# Side-chain edits in a nanobody against a DUF2507 protein

The starting design was a nanobody (VHH) modelled against a largely helical surface of a DUF2507 domain-containing protein from Planococcaceae. All structures and binding outcomes described here were computed, and none was measured in an assay.

Target sequence: MSQELTQNVSAFGYELIRDHILSSILGKNEEDILYWAGKELARKFPATTIEEVLQFFADASWGILTLDKQSKDEAFFTLSGAEDLLHITHRCFRLEAGFLAEQHQNMSGLLTECLDDKHERKNSVTFHVKWDLKDPIER

Starting nanobody: QLQLVESGGGLVQAGGSLRLSCTASGSALFMGWFRQGPGKEREFVAVISVDSGSTYYVDSVKGRFTISRDNAKNTLYLQMNSLKSEDTAVYYCAALTIGTPVSLYWGKGTRVTVSS

Computed backbone of the complex, before any changes:
């Protein structure tokens, strides 16, 4: 209830920025710039637990993120509930991938990267987060 | 309602240097530079994260251009060195703000001409 009173943004307004304006002006650089921007967002909104990351996805209207599998050097997440098929088809998910990579890197202290894979028929995106057990980052 | 005012454009010889400025009337999450050359579409040049100071550049300007910001003056800079004729363009300041909704703002542009 109180969340709706403080921040109401139409899905169309978000789609305009994300899927039309940013995509158009960034052009061929969209994937790399959005990956960088996602990491910058993670630094601005750091999480200390995976549950906080999942909550951020919900709060930012990025969708429902679930952790599917995690091992000692990788994790797989699925993003679902992206509102319509047009979003999956056209949207660049490097933003979310960069956010996930940086959040895990912050929590683990290990060099971390993330790949996204769209599944248009399932209206979902899989994120493969991978880190190097032998490559700690500078703090 | 964020206002962006660019300055510093002009005529410069190839190999020369020029510094562009952009004064913002308010806060932004990211600020950056785009350019539009004659007969070309607007293209990305560089961006800076206002909070962290982290930067990202298009490959064609890496090592020649430096984006920076003076937080006290709310002013964005683009230092352009080793200028080439292909750098000739109108340069636009842009800012992406946090808000409801998230908004993208543009300046009116400043013209840079690189002569051989």
């Amino acid at each position: 209830m109180s969340q709706e009173l403080t921040q109401n943004v139409s899905a169309f307004g978000y789609e305009l920025i994300r899927d039309h304006i940013l995509s158009s002006i960034l052009g061929k650089n969209e994937e790399d710039i959005l990956y960088w921007a996602g990491k910058e967002l993670a630094r601005k909104f750091p999480a200390t637990t995976i549950e906080e990351v999942l909550q951020f996805f919900a709060d930012a209207s990025w969708g429902i993120l679930t952790l599917d599998k995690q091992s000692k050097d990788e994790a797989f997440f699925t993003l679902s509930g992206a509102e319509d098929l047009l979003h999956i088809t056209h949207r660049c998910f490097r933003l979310e991938a960069g956010f996930l990579a940086e959040q895990h890197q912050n929590m683990s202290g290990l060099l971390t990267e993330c790949l996204d894979d769209k599944h248009e028929r399932k209206n979902s995106v899989t994120f493969h987060v991978k880190w190097d057990l032998k490559d700690p980052i500078e703090r | 309602q964020l206002q962006l005012v660019e300055s510093g454009g002009g005529l410069v010889q190839a190999g020369g240097s020029l510094r562009l400025s952009c004064t913002a009337s308010g806060s932004a999450l990211f600020m950056g530079w785009f350019r539009q050359g004659p007969g070309k579409e607007r293209e990305f040049v560089a961006v800076i994260s206002v909070d962290s100071g982290s930067t990202y550049y298009v490959d064609s300007v890496k090592g020649r251009f430096t984006i920076s910001r003076d937080n006290a003056k709310n002013t964005l800079y683009l230092q352009m060195n080793s200028l080439k004729s292909e750098d000739t363009a109108v340069y636009y300041c842009a800012a992406l703000t946090i808000g409801t909704p998230v908004s993208l703002y543009w300046g009116k542009g400043t013209r840079v001409t690189v002569s051989s």

Residues are numbered sequentially along each chain, without an antibody scheme. Binder Phe30, Val47, Ser49, Ser54 and Tyr56 gathered around target Trp36, while binder Ser49, Ser52 and Ser54 hydrogen-bonded to target Glu40. Binder Asp51 paired with target Lys44, and binder Phe34 and Trp106 rested on target Ile25. Each variant was compared with its parent, the best design up to that point.

## Phe30Asn

Binder Phe30 lay against target Trp36, Ala37 and Glu40. Asparagine was predicted to destabilize the complex severely, and the parent was kept. The variant could not be placed reliably on the target, plausibly because a small polar amide cannot replace the ring's nonpolar surface.

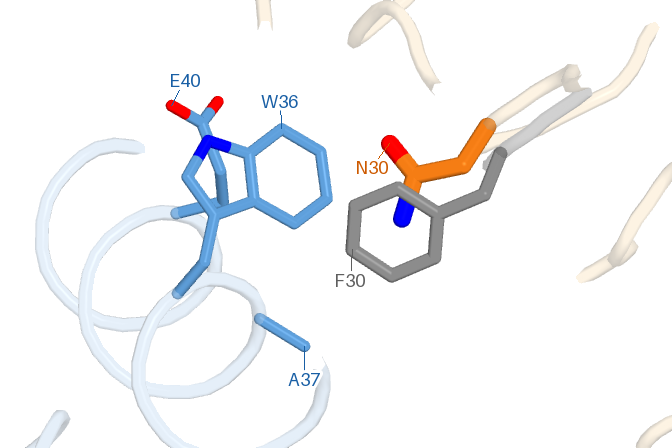
Phe30Asn beside target Trp36, Ala37 and Glu40, with the old side chain in gray, the new one in orange and target residues in blue. These views use one predicted model apiece and draw its polar contacts as dashes; the discussion ignores those that don't recur across predictions.

## Val47Leu

Binder Val47 touched target Trp36. The leucine variant was predicted to bind worse and was set aside. No dependable binding geometry emerged, which may mean that a longer side chain fitted poorly beside the indole.

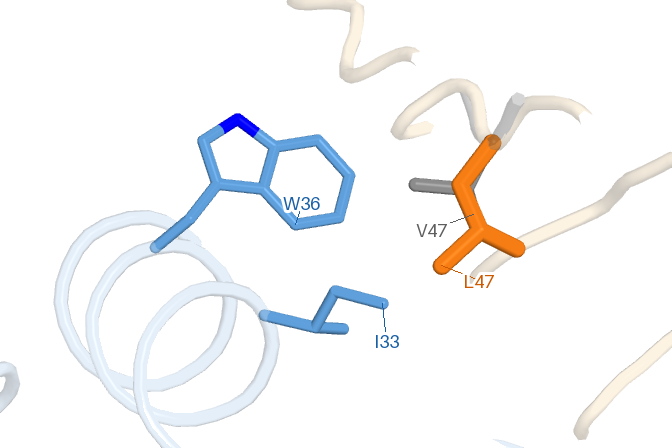
Val47Leu with target Ile33 and Trp36.

## Tyr56Lys/Thr100Leu

Binder Tyr56 hydrogen-bonded to target Asp32 and lay against Asp32, Ile33 and Trp36, while binder Thr100 touched target Val9. Predicted affinity increased, and this variant became the parent.

Lys56 formed a salt bridge with target Asp32 and still contacted Ile33 and Trp36, as suits a charged tip on a long aliphatic stem. Leu100 had no persistent partner, and binder Phe44 gained contacts with target Leu26 and Asn29. The comparison did not reveal which edit was responsible.

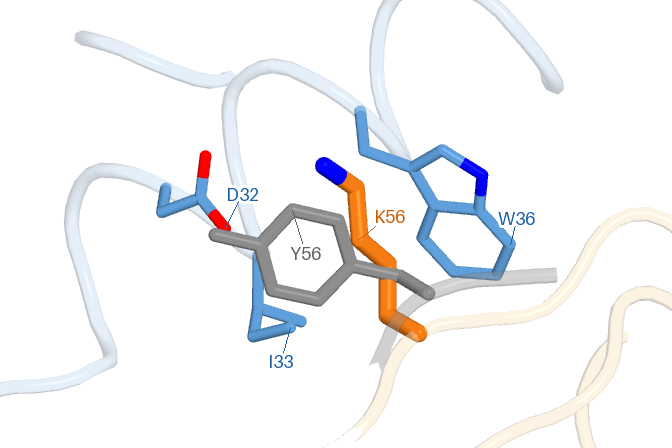
Tyr56Lys with target Asp32, Ile33 and Trp36.

## Val47Met

Methionine replaced binder Val47, next to target Trp36. The predicted effect was strongly negative, so valine stayed. Met47 still reached Trp36, but binder Phe44 lost its contact with target Leu26. Together with the leucine result, this suggested that extra length here disturbed the surrounding packing.

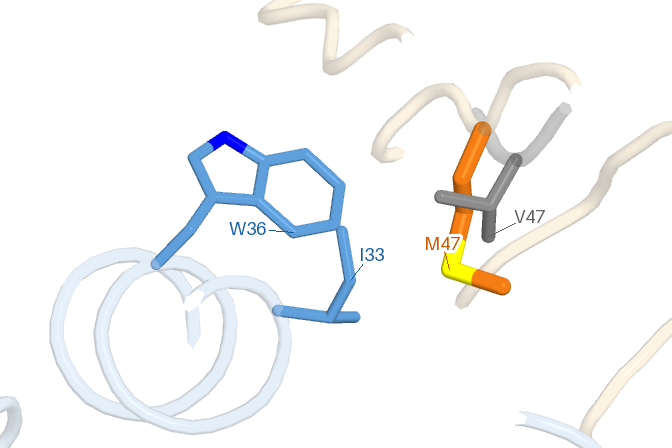
Val47Met with target Ile33 and Trp36.

## Leu100Phe

Binder Leu100 made no lasting contact with the target in this parent. Phenylalanine was predicted to impair binding and was not retained. The ring did settle against target Ser10, so the contacts left the loss unexplained.

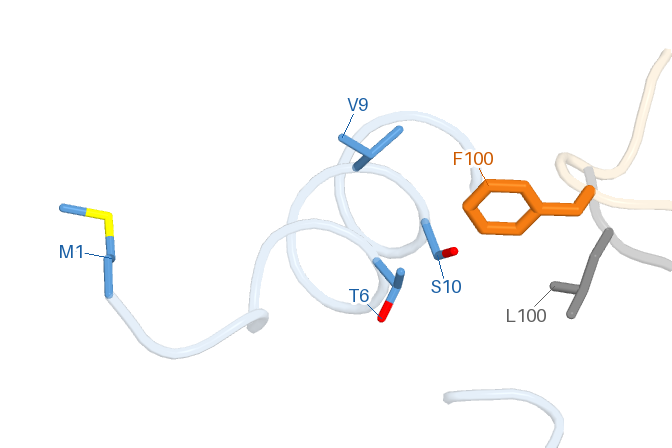
Leu100Phe with target Met1, Thr6, Val9 and Ser10.

## Ser49Gly/Ser103Gly

Binder Ser49 sat against target Trp36 and Glu40, hydrogen-bonding to the latter, whereas binder Ser103 only grazed target Ile17. With glycine at both positions, predicted affinity decreased, and the parent stood. Gly49 scarcely reached the former partners, and Gly103 had no stable contact. Lost packing or added backbone flexibility could have contributed.

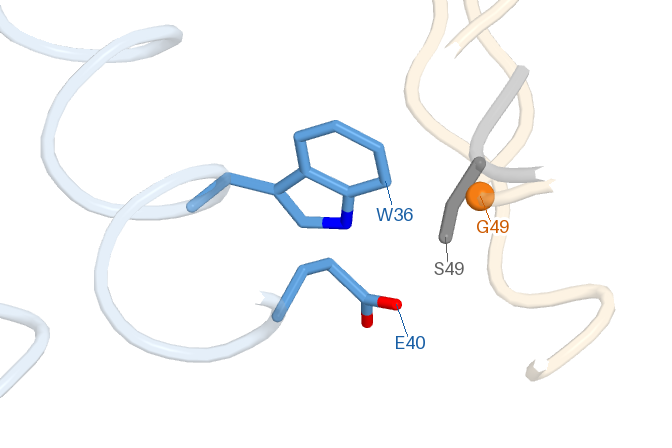
Ser49Gly with target Trp36 and Glu40.

## Ser49Ala

This edit removed the hydroxyl through which binder Ser49, beside target Trp36, bonded to Glu40. It was predicted to stabilize the complex and was carried forward. Ala49 remained in contact with both target residues without the hydrogen bond. The site apparently needed a small side chain to fill space more than it needed a polar group.

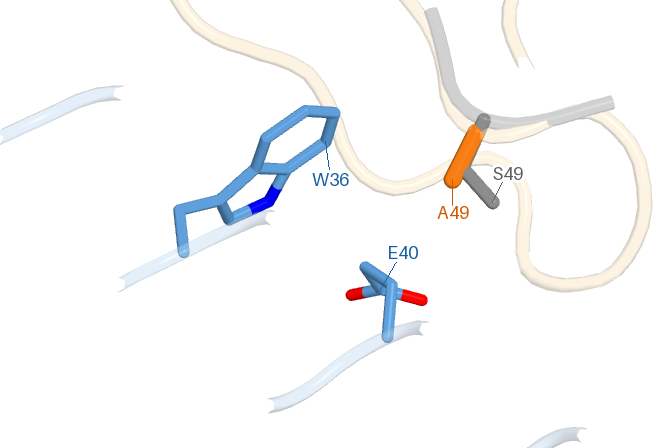
Ser49Ala with target Trp36 and Glu40.

## Phe30Trp

Binder Phe30, which covered target Trp36, Ala37 and Glu40, was exchanged for a larger aromatic residue. The variant was predicted to bind far worse and was dropped. As with asparagine, its placement was uncertain, suggesting that the site required both the size and the nonpolar character of a phenyl ring.

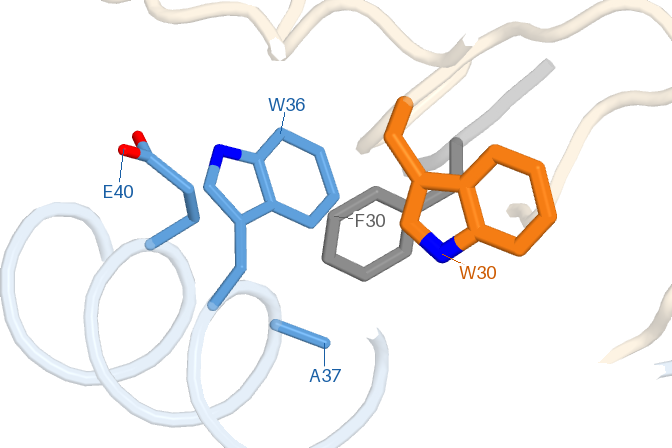
Phe30Trp with target Trp36, Ala37 and Glu40.

## Lys56Tyr/Leu100Gly

Binder Lys56 paired with target Asp32 and touched Ile33 and Trp36, and in this parent binder Leu100 rested on target Val9. Predicted affinity was essentially unchanged by the edits, and the parent was retained.

Tyr56 contacted the same residues without the salt bridge, Gly100 had no regular partner, and binder Phe44 lost contact with target Asn29. The salt bridge therefore seemed dispensable, perhaps because the ring's packing compensated.

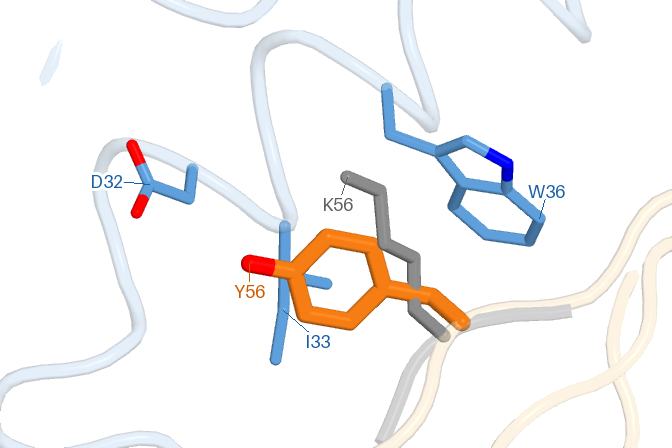
Lys56Tyr with target Asp32, Ile33 and Trp36.

## Ser54Asp

Binder Ser54 lay against target Trp36 and hydrogen-bonded to both Trp36 and Glu40. Aspartate had a negative predicted effect and was not adopted. Asp54 gained a salt bridge with target Arg43, and binder Leu100 reached target Gln7. However, the serine's hydrogen bonds were gone and the new carboxylate sat against target Glu40, where repulsion probably helped outweigh those gains.

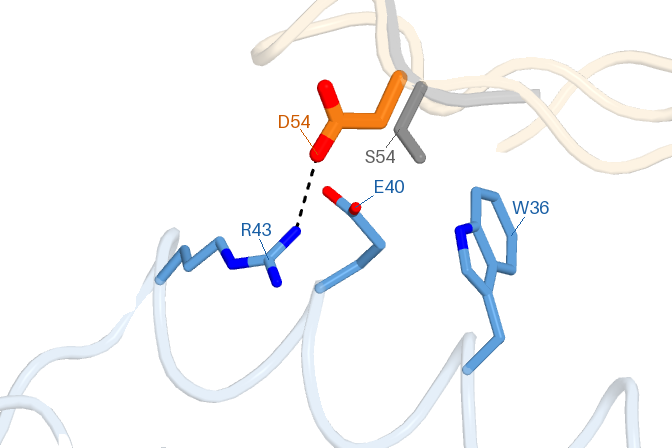
Ser54Asp with target Trp36, Glu40 and Arg43.

## Asp51Gly/Val102Ile

Binder Asp51 formed a salt bridge with target Lys44, and binder Val102 lightly brushed target Ile17. Together the edits were predicted to impair binding greatly, and neither was kept. Ile102 made fuller contact with Ile17, but Gly51 no longer engaged the target. The missing charge pair was the likelier cause, although this variant did not isolate it.

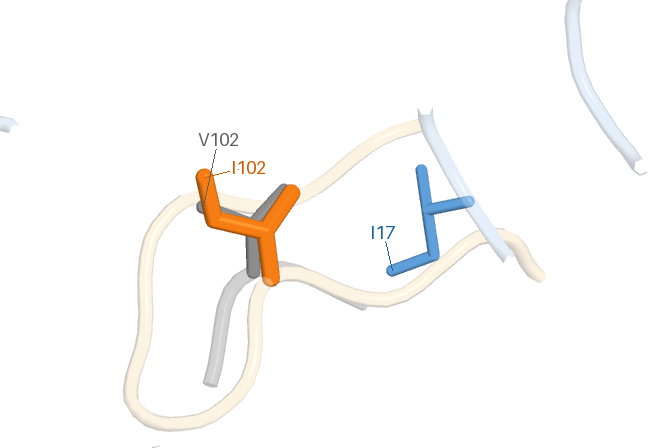
Val102Ile with target Ile17.

## Asp51Gln

Here binder Asp51, the partner of target Lys44, was changed alone to a neutral amide. Predicted affinity decreased sharply, leaving the parent in place. Gln51 still hydrogen-bonded to Lys44, which implied that polarity was insufficient and that the negative charge, possibly with aspartate's shorter reach, mattered.

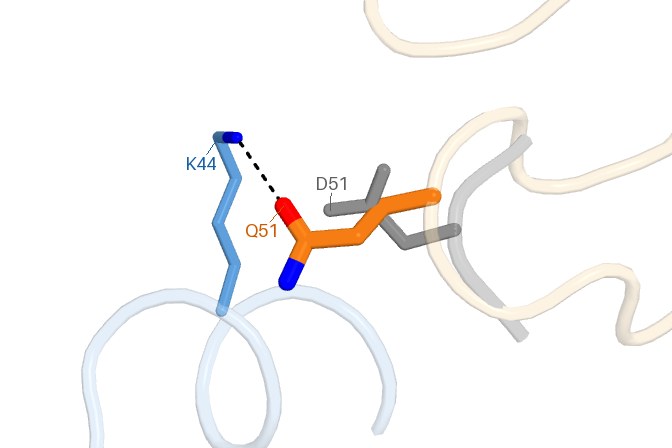
Asp51Gln with target Lys44.

## Ser54Met

Methionine replaced binder Ser54, whose hydrogen bonds went to target Trp36 and Glu40. This edit was predicted to destabilize the complex markedly and was discarded. The model gave no trustworthy arrangement of the chains. A long side chain lacking a hydroxyl probably could neither fit the space nor restore those bonds.

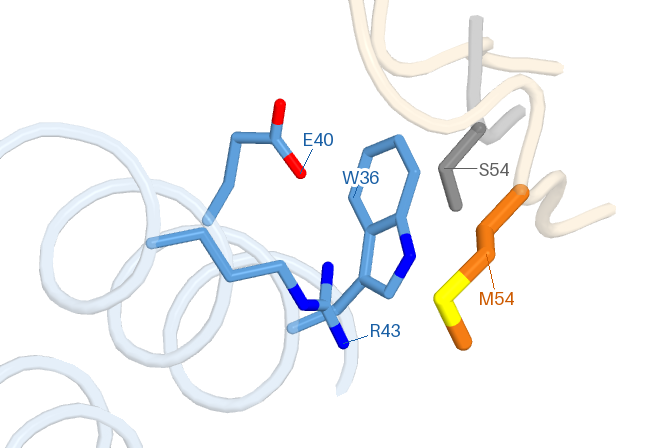
Ser54Met with target Trp36, Glu40 and Arg43.

## Ser52Thr/Ser54Asp

Binder Ser52 and Ser54 both hydrogen-bonded to target Glu40, and Ser54 also engaged target Trp36. The variant was predicted to bind much worse, so both serines remained.

Thr52 preserved its hydrogen bond, while Asp54 again paired with target Arg43 and approached the like charge of Glu40. The loss exceeded that for Ser54Asp alone, hinting that threonine's methyl group added a cost in this setting.

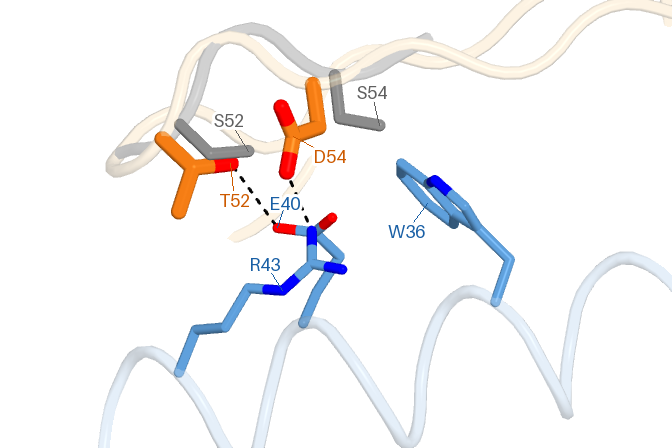
Ser52Thr/Ser54Asp with target Trp36, Glu40 and Arg43.

## Leu100Gly

This edit removed the side chain of binder Leu100, which touched target Val9. The predicted effect was about neutral, and leucine stayed. Gly100 only skimmed target Leu5, so the Val9 contact seemed to contribute little. The similar outcome of Lys56Tyr/Leu100Gly also suggested that lysine and tyrosine served about equally at binder position 56.

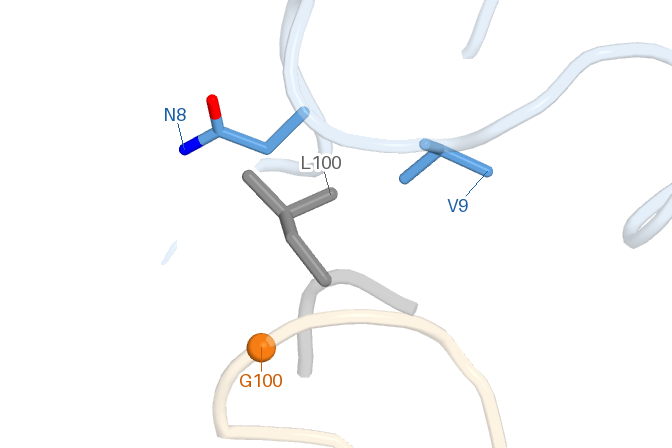
Leu100Gly with target Asn8 and Val9.

## Leu104Tyr

Binder Leu104 made only marginal contact with target Ile21 and Ile25. Tyrosine caused a large decrease in predicted affinity and was rejected. No well-defined complex was obtained, so the cause remained uncertain, although a bulky ring with a polar tip may have been hard to accommodate by this aliphatic patch.

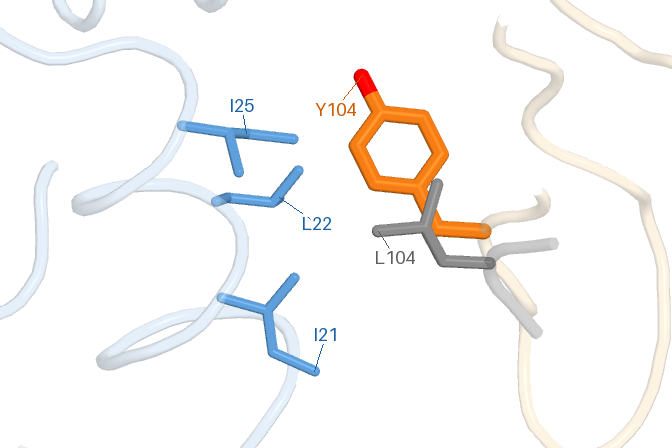
Leu104Tyr with target Ile21, Leu22 and Ile25.

## Leu100His/Ser103Gly

Binder Leu100 contacted target Val9, and binder Ser103 lay just within reach of target Ile17. The pair of edits was predicted to impair binding, and the parent was kept. His100 merely grazed target Gln7, and Gly103 had no consistent partner. Both variants containing Ser103Gly fared worse, but that edit was never tested alone.

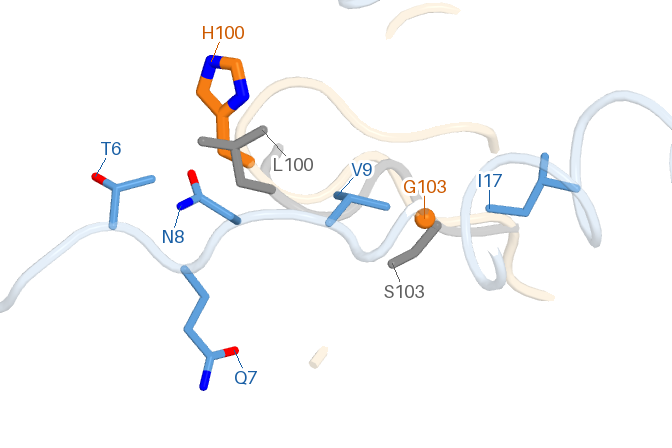
Leu100His/Ser103Gly with target Thr6, Gln7, Asn8, Val9 and Ile17.

## Leu29Met

In the parent, binder Leu29 leaned on target Leu41 and Lys44. Methionine was predicted to improve binding and was adopted. Met29 preserved those contacts and also reached target Glu40, probably because its flexible, unbranched chain could follow the helix surface more closely.

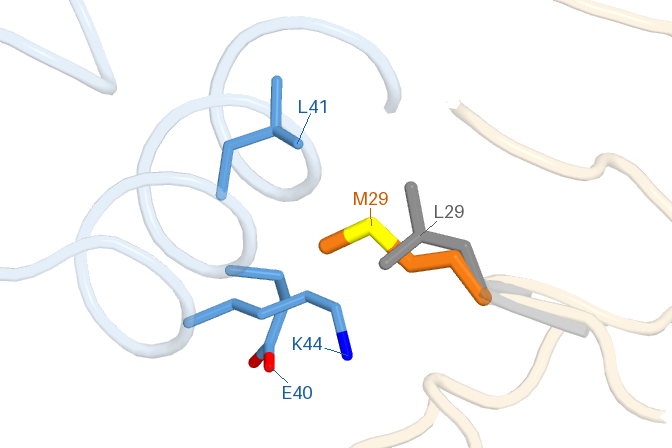
Leu29Met with target Glu40, Leu41 and Lys44.

## Leu29Met/Ser49Ala/Tyr56Lys/Thr100Leu

The best design overall combined these edits. It was predicted to bind far better than the starting nanobody, and its interface was modelled with confidence.

Final nanobody: QLQLVESGGGLVQAGGSLRLSCTASGSAMFMGWFRQGPGKEREFVAVIAVDSGSTKYVDSVKGRFTISRDNAKNTLYLQMNSLKSEDTAVYYCAALTIGLPVSLYWGKGTRVTVSS

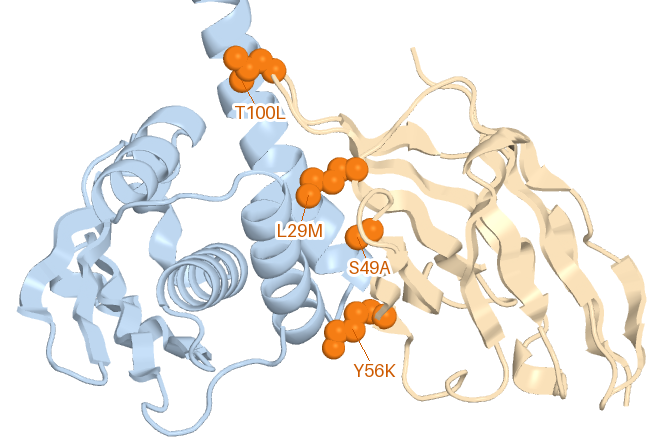
The whole final complex, with the target in pale blue, the binder in pale orange and side chains that differ from the start as orange spheres.

## What the predictions favor

The predictions favor a binder that fits closely around target Trp36 and Glu40 and offers a negative charge to Lys44. On this nanobody, that means a phenyl ring at position 30, compact nonpolar side chains at 47 (valine) and 49 (alanine), small hydrogen-bonding serines at 52 and 54, and aspartate at 51. Methionine at 29 extends the packing along the same target helix. Binder position 56 accepts lysine or tyrosine against target Asp32, Ile33 and Trp36, and position 100 accepts leucine or glycine. Binder Phe34, Phe44, Ile98 and Trp106 supply further packing, although they were never varied.

The predictions disfavor enlarging binder positions 30, 47, 54 or 104, placing a small polar residue at 30 or phenylalanine at 100, neutralizing Asp51, and setting a carboxylate beside target Glu40. A new contact at the edge of this interface is not expected to make up for disturbing its center.